# Designing a minibinder against PCu(A)C

The target is the copper chaperone PCu(A)C from Parasphingopyxis.

Target sequence: MRYALLAGFAAIALSACSQGADEAPADPVENAWVRLPAVDGRPAAAYFTLHGGDAGDTLIAVDSERVASIELHETTMEGGAMRMRPIMSVDIPAGETIAFEPGGRHAMLFGVDPEVTAGTNLTLHFRFDSGRDVSIEAATIDAGDDAPAQESGQDHGAH

Starting binder, a helical protein of 85 residues: SEEEERRTQEALEEIFQEAQRMFLRFIRESGGSLSEVFREFINSEEYRDKMDEKLRRKIGGSEDEILYYFYLFERRLQRLLDRLR

Here is the predicted structure of the unmutated complex.
Amino acid sequence: MRYALLAGFAAIALSACSQGADEAPADPVENAWVRLPAVDGRPAAAYFTLHGGDAGDTLIAVDSERVASIELHETTMEGGAMRMRPIMSVDIPAGETIAFEPGGRHAMLFGVDPEVTAGTNLTLHFRFDSGRDVSIEAATIDAGDDAPAQESGQDHGAH
Amino acid sequence: SEEEERRTQEALEEIFQEAQRMFLRFIRESGGSLSEVFREFINSEEYRDKMDEKLRRKIGGSEDEILYYFYLFERRLQRLLDRLR
Repeated sequence: MRYALLAGFAAIALSACSQGADEAPADPVENAWVRLPAVDGRPAAAYFTLHGGDAGDTLIAVDSERVASIELHETTMEGGAMRMRPIMSVDIPAGETIAFEPGGRHAMLFGVDPEVTAGTNLTLHFRFDSGRDVSIEAATIDAGDDAPAQESGQDHGAH
Repeated sequence: SEEEERRTQEALEEIFQEAQRMFLRFIRESGGSLSEVFREFINSEEYRDKMDEKLRRKIGGSEDEILYYFYLFERRLQRLLDRLR
């Protein structure tokens, strides 16, 4: 019906916080996965993709009930060498995407519950400065496994 | 297991003790402020190559894990530097 084009836009804005998410812009976090360490007690690493959406946002924390603590890090070239530094937050400008990838930005996971084994999902909770909280199930792989194929928006490949 | 974790910590400690010995020797042989000497040391090929070899051989792990151990060593050396001031 044509009223959905004009009136629906205004009405969707009012109710988007409660239901528009089903048909709204992409989730703020996607493609989360964790590489488990080869030896229990070593840190794991998590990788994911952040989307700024229409307004932009800032990631300020990641946590999980199965992980004692999580730190955000980035890797940069300093003095001719790769160096890892902790970062307190990640700004994602409106319309932009920030990838956490091996050799770049990542989350270090300390004290992962030993019952988390490759092939099980690990729930990660992302907290944003806007007040948004997002929970994502991250796929877990062994230290020696190939990184998971990265798929944006659940695509089945050749549609 | 707890035993694997203990062996990891022991190996990391042994590697760090060598890093510390290298740093203290570098301080004795260098002029300039301790902050400048520290920056020069952590960027030196001798330090980086030696620690990279030892970490890969004795610990292994992903590239991000190796870089994390470098970060930990830098933090520990910084604390040592602070005690020397």

The target's site spans strands bearing Y47, H73, M82, R83, M84, M108 and F110, and loops that include V39 to P43 and G103. Every structure and binding outcome here is a computational prediction, not an assay measurement. Each mutant is made from, and compared with, the best design so far, called the reference.

## T8S and D64M

What happens when binder T8 in helix 1 becomes serine and D64 in helix 4 becomes methionine?

Result: The pair is predicted to impair binding severely. In the reference, T8 hydrogen-bonds to target R42, while D64 hydrogen-bonds to target Y47 and the G103 backbone. The mutant cannot be placed reliably. Methionine cannot reproduce aspartate's hydrogen bonds, but either substitution could contribute.

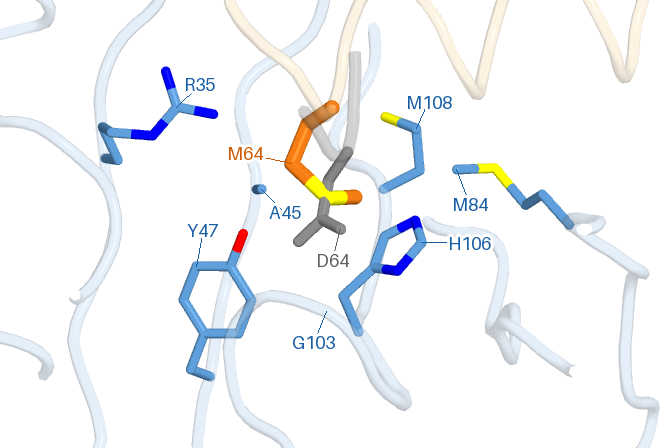
D64M near target Y47, G103 and H106, with the old side chain gray, the new orange and target residues blue. Here and below, any dashes link polar atoms that lie close in one sampled model; some don't hold up in repeat predictions, and the text doesn't count them.

## S1Y and Y68V

How does the binder fare with tyrosine at its N-terminus and valine replacing Y68 in helix 4?

Result: This is predicted to be very damaging. S1 only grazes target D40, whereas Y68 lies against target H73, M84, M108 and F110. No dependable complex emerges, perhaps because valine is too small for that largely hydrophobic patch, though S1Y may share responsibility.

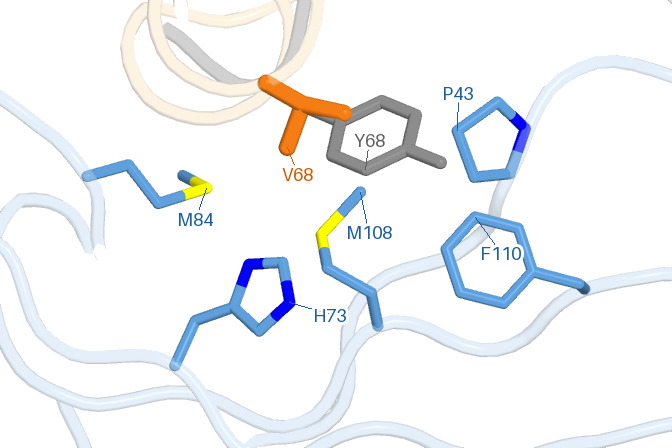
Y68V overlaid on the reference pose, beside target H73, M84, M108 and F110.

## E5K and E63Q

What if two binder glutamates, in helices 1 and 4, become lysine and glutamine?

Result: Together they are predicted to improve binding, and this mutant becomes the reference. E5 touches target G41; K5 also reaches target D40. Q63 brushes target M82, where E63 has no lasting contact. Positive charge beside acidic D40 plausibly helps, but neither substitution is tested alone.

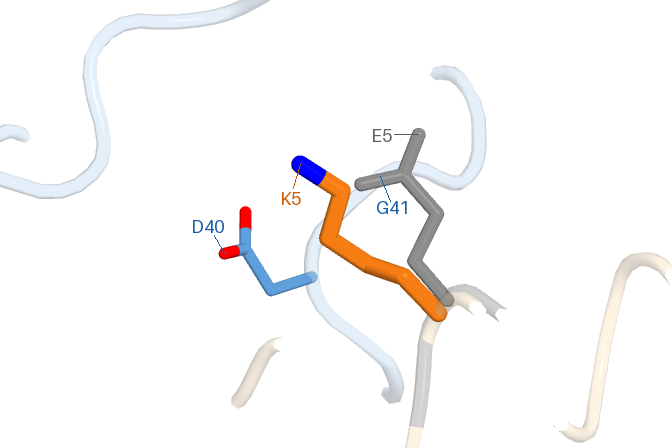
E5K beside target D40 and G41.

## G61A and Y69F

What follows from adding a methyl group at binder loop position 61 and removing the hydroxyl from Y69 in helix 4?

Result: These substitutions are predicted to impair binding. A61 gains a faint contact with target R42, while F69 loses tyrosine's light touch on target R42 and P43. Such small differences do not clearly explain the outcome.

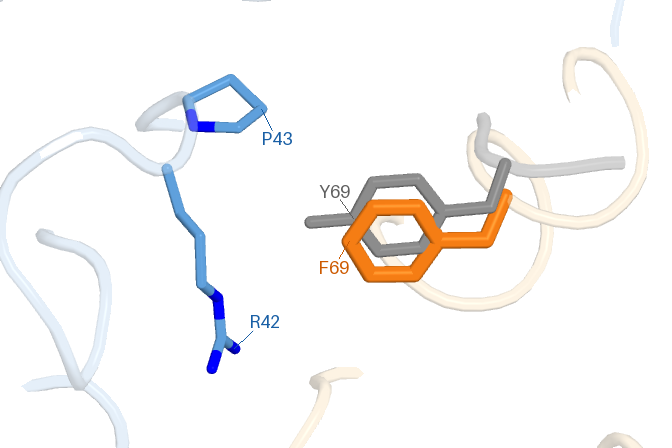
Y69F near target R42 and P43.

## Q63V and Y71L

How do valine at 63 and leucine at 71 suit the binder's helix 4?

Result: The combination is predicted to be highly damaging. In the reference, Q63 scarcely meets target M82 and Y71 rests on target P86; the mutant's placement is uncertain. Losing a ring against proline may matter, as may valine's poor helix propensity.

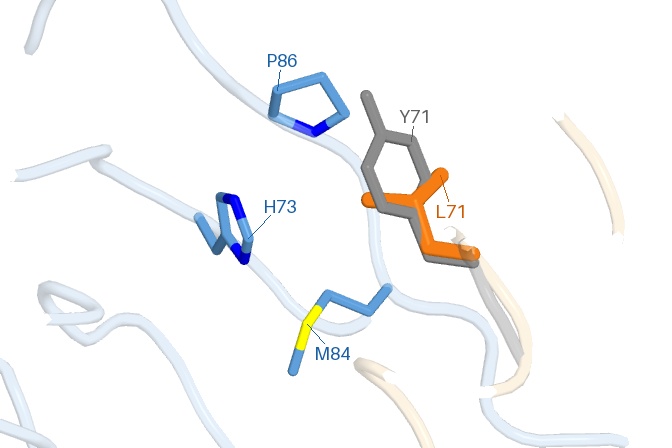
Y71L overlaid on the reference pose, near target H73, M84 and P86.

## D64N

What does exchanging binder D64 for its neutral amide do?

Result: It is predicted to impair binding. D64 hydrogen-bonds to target Y47 and G103 and touches H106. In a different pose, N64 instead hydrogen-bonds to target E71 and touches F110. Since size hardly changes, the original arrangement probably depends on the carboxylate's charge or its two acceptor oxygens.

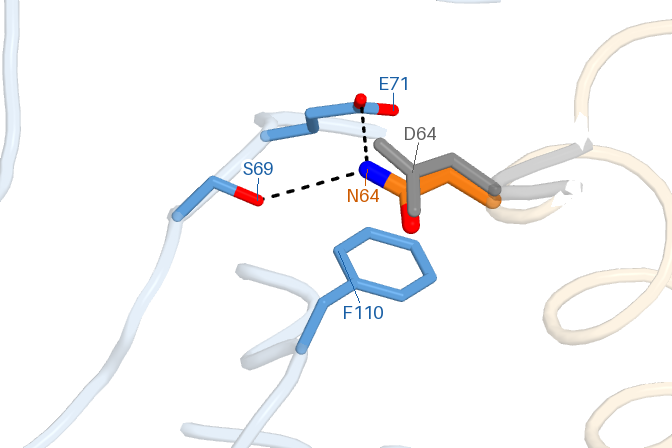
D64N near target S69, E71 and F110, with the reference binder overlaid on the mutant's pose.

## E65W and Y71F

What if helix 4 carries tryptophan at 65 and phenylalanine at 71?

Result: This pair is predicted to impair binding greatly. Binder E65 forms a salt bridge with target R42, and binder Y71 contacts target P86. The mutant, which has no trustworthy pose, lacks both the charge and the tyrosine hydroxyl; their effects cannot be separated.

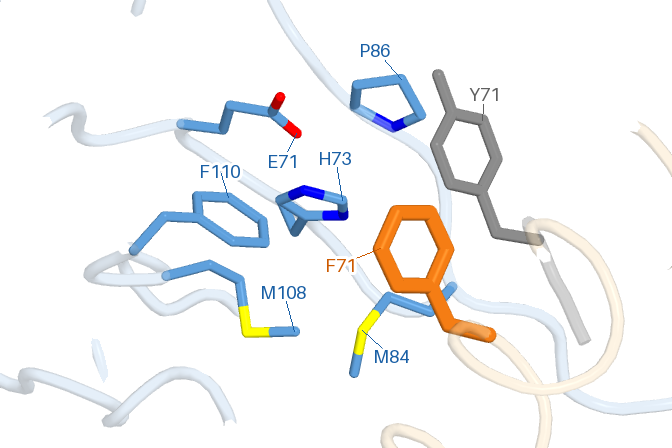
Y71F beside target H73, M84 and P86.

## I42D and D64Q

How does aspartate at binder position 42, in helix 2, combine with glutamine at 64?

Result: The two are predicted to be severely damaging. Binder I42 only skims target R83, while D64 holds its hydrogen bonds to target Y47 and G103. The mutant's binding mode is unresolved. Longer, neutral glutamine may disrupt those bonds, consistent with D64N, although I42D could also hurt.

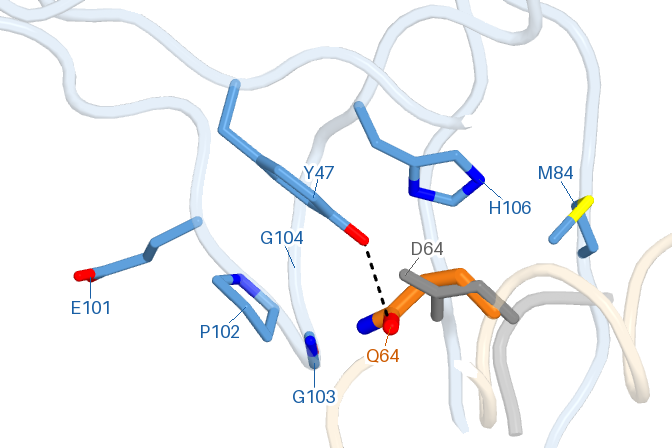
D64Q near target Y47, G103 and H106.

## N43I

What happens when polar N43 in the binder's helix 2 becomes isoleucine?

Result: N43I is predicted to be advantageous and joins the reference. A hydrogen bond to target R83 gives way to nonpolar contact with target A81. Binder Y71 also gains contact with target M84, and binder R48 no longer sits near like-charged R83. Better packing and less repulsion seem to outweigh the lost bond.

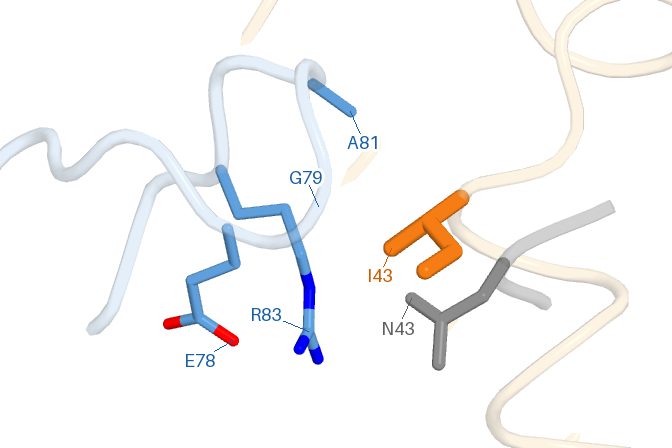
N43I beside target G79, A81 and R83.

## R48M and L67F

What comes of methionine at 48, in helix 3, with phenylalanine at 67, in helix 4?

Result: Together they are predicted to impair binding sharply. Binder R48 touches target A81 and hydrogen-bonds to the M82 backbone; binder L67 nestles against target M82 and M84. The mutant finds no convincing fit. Methionine's side chain cannot donate that bond, and phenylalanine may crowd its neighbors.

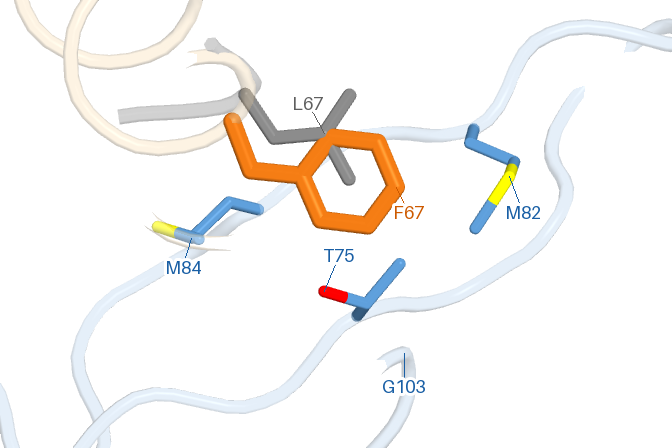
L67F overlaid on the reference pose, near target T75, M82 and M84.

## E45P

How does the binder respond to proline at position 45 in helix 3?

Result: It is predicted to be tolerated, with binding about unchanged, so the reference stays. Neither residue makes sustained contact with the target. Proline often disrupts helices, but this position apparently accommodates it.

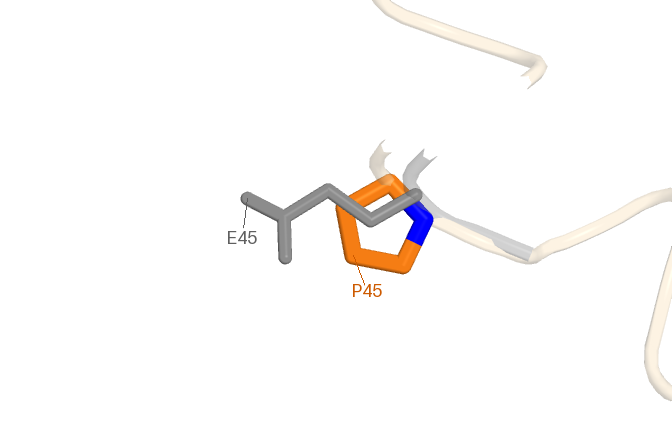
E45P, with no target residue close enough to draw.

## E4A and L67M

What if binder E4 in helix 1 becomes alanine while L67 becomes methionine?

Result: The pair is predicted to be neutral and is not kept. A4 sheds a negative charge near target D40 but loosens contact with target V39. M67 retains target M82 and M84 and adds R83, while binder I43 reaches target G79. These changes may cancel, or each may matter little.

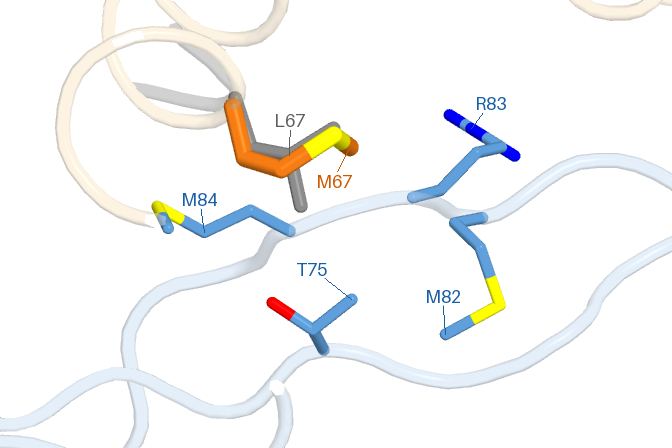
L67M among target M82, R83 and M84.

## S62Y

What does tyrosine do at binder position 62, in the loop before helix 4?

Result: It is predicted to be strongly damaging. S62 merely grazes target R35; Y62 contacts target R35, A38 and A143, hydrogen-bonding to the A143 backbone. The binder shifts, bringing its N-terminal end toward target D142, G144 and D146. Meanwhile, binder T8 loses target R42 and binder I43 loses target A81. The new contacts apparently cost more valuable ones.

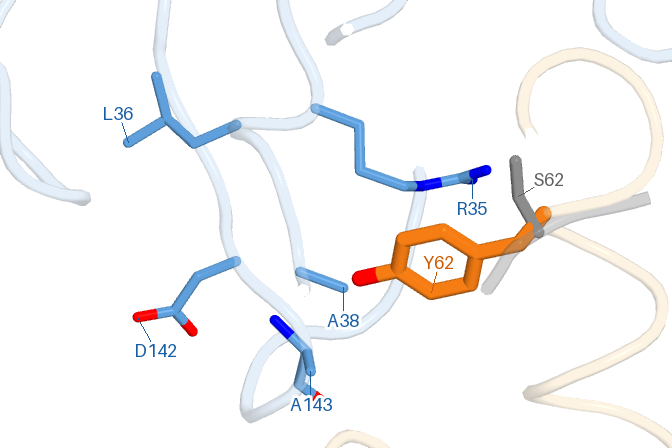
S62Y near target R35, A38 and A143.

## Y68E

How does glutamate serve in place of binder Y68?

Result: Y68E is predicted to impair binding drastically. Tyrosine contacts target P43, H73, M84, M108 and F110; glutamate keeps only M84, in a different pose. This patch probably favors a broad ring over a charge that is costly to bury.

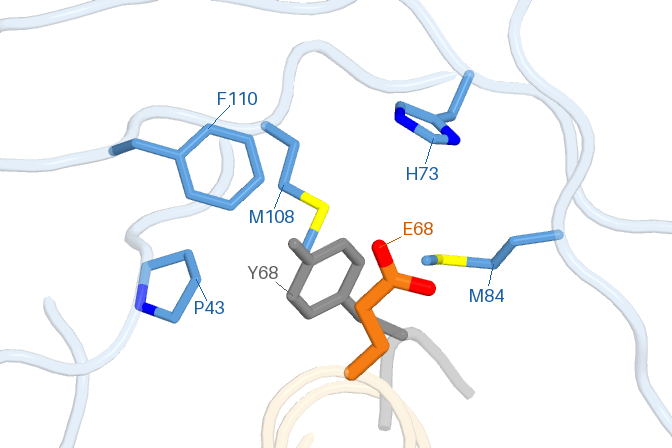
Y68E with target P43, H73, M84, M108 and F110.

## L67M

What does methionine at binder position 67 do by itself?

Result: It is predicted to be tolerated without benefit, so leucine stays. Again M67 adds target R83 to its M82 and M84 contacts, and binder I43 reaches target G79. Extra contacts need not improve predicted binding, and the earlier E4A now looks neutral too.

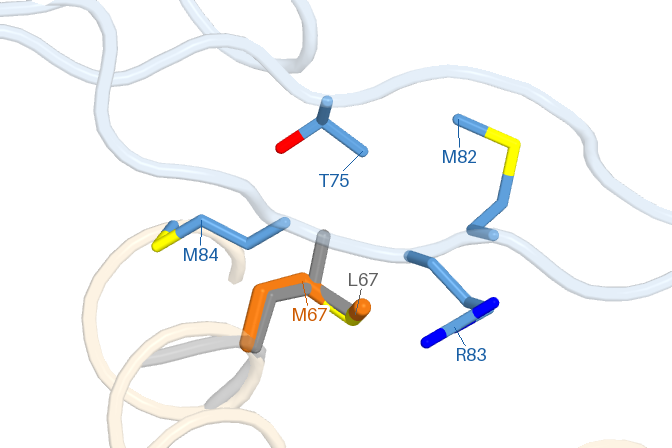
L67M beside target T75, M82, R83 and M84.

## I42E and E74D

What if binder I42 becomes glutamate and E74, in helix 4, shortens to aspartate?

Result: This combination is predicted to be very damaging. In the reference, I42 leans against target R83 and E74 forms a salt bridge with it. The mutant lacks a reliable pose. Aspartate may fall short of R83, or glutamate may replace isoleucine's packing poorly.

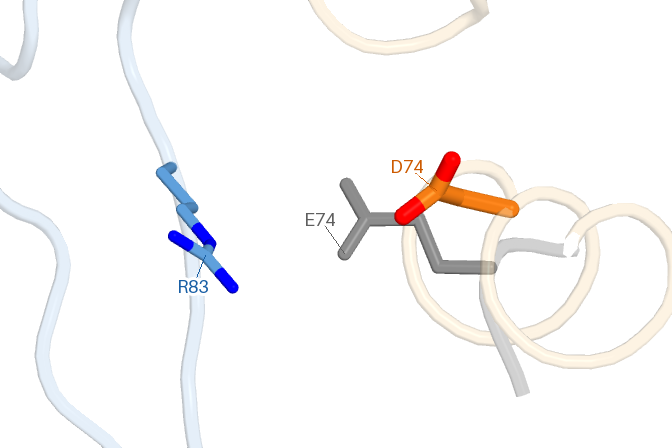
E74D beside target R83.

## R39E and E45P

What follows when binder R39 in helix 2 reverses charge, alongside proline at 45?

Result: The pair is predicted to improve binding, and both enter the reference. R39 has no persistent target contact, whereas E39 forms a salt bridge with target R83. P45 stays off the interface and is neutral alone, so R39E is the likely source of the gain.

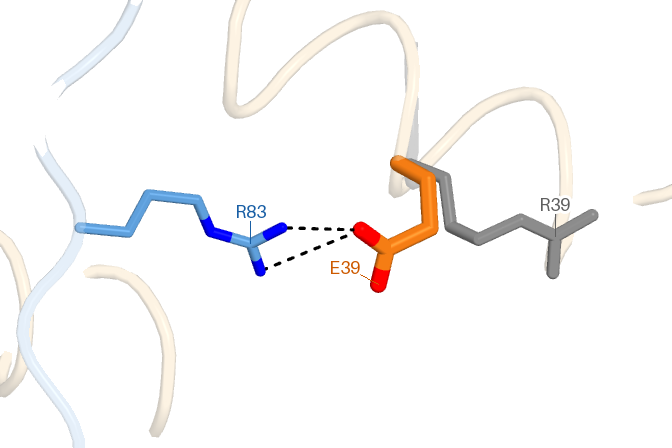
R39E beside target R83.

## What this target wants from a binder

The best design carries E5K, R39E, N43I, E45P and E63Q, which together are predicted to improve binding greatly over the start.

Final sequence: SEEEKRRTQEALEEIFQEAQRMFLRFIRESGGSLSEVFEEFIISPEYRDKMDEKLRRKIGGSQDEILYYFYLFERRLQRLLDRLR

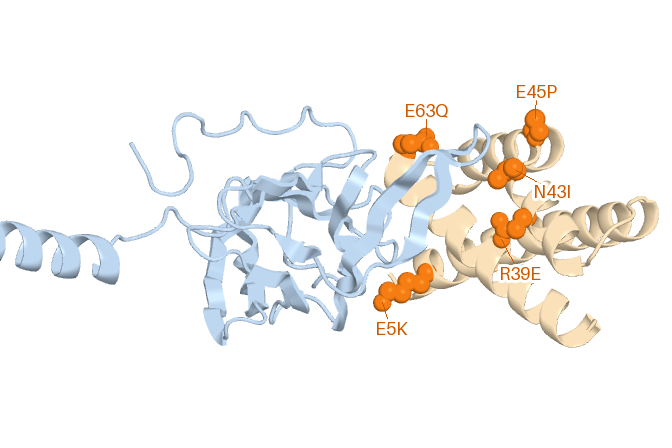
The final complex, with the target pale blue, the binder pale orange and side chains that differ from the start as orange spheres.

The predictions favor an interface built on binder helix 4. Single substitutions support aspartate at 64, hydrogen-bonding to target Y47 and G103, and tyrosine at 68, covering target H73, M84, M108 and F110. Leucine or methionine suits position 67. In helix 2, they favor isoleucine at 43 against target A81, and glutamate at 39, joining binder E74 around target R83.

Paired substitutions argue, less directly, for keeping binder K5 near target D40, binder T8 and E65 at target R42, and binder I42, R48 and Y71 along the target's A81 to P86 stretch. The predictions disfavor neutralizing binder D64, putting an acid at 68, or placing a bulky tyrosine at 62.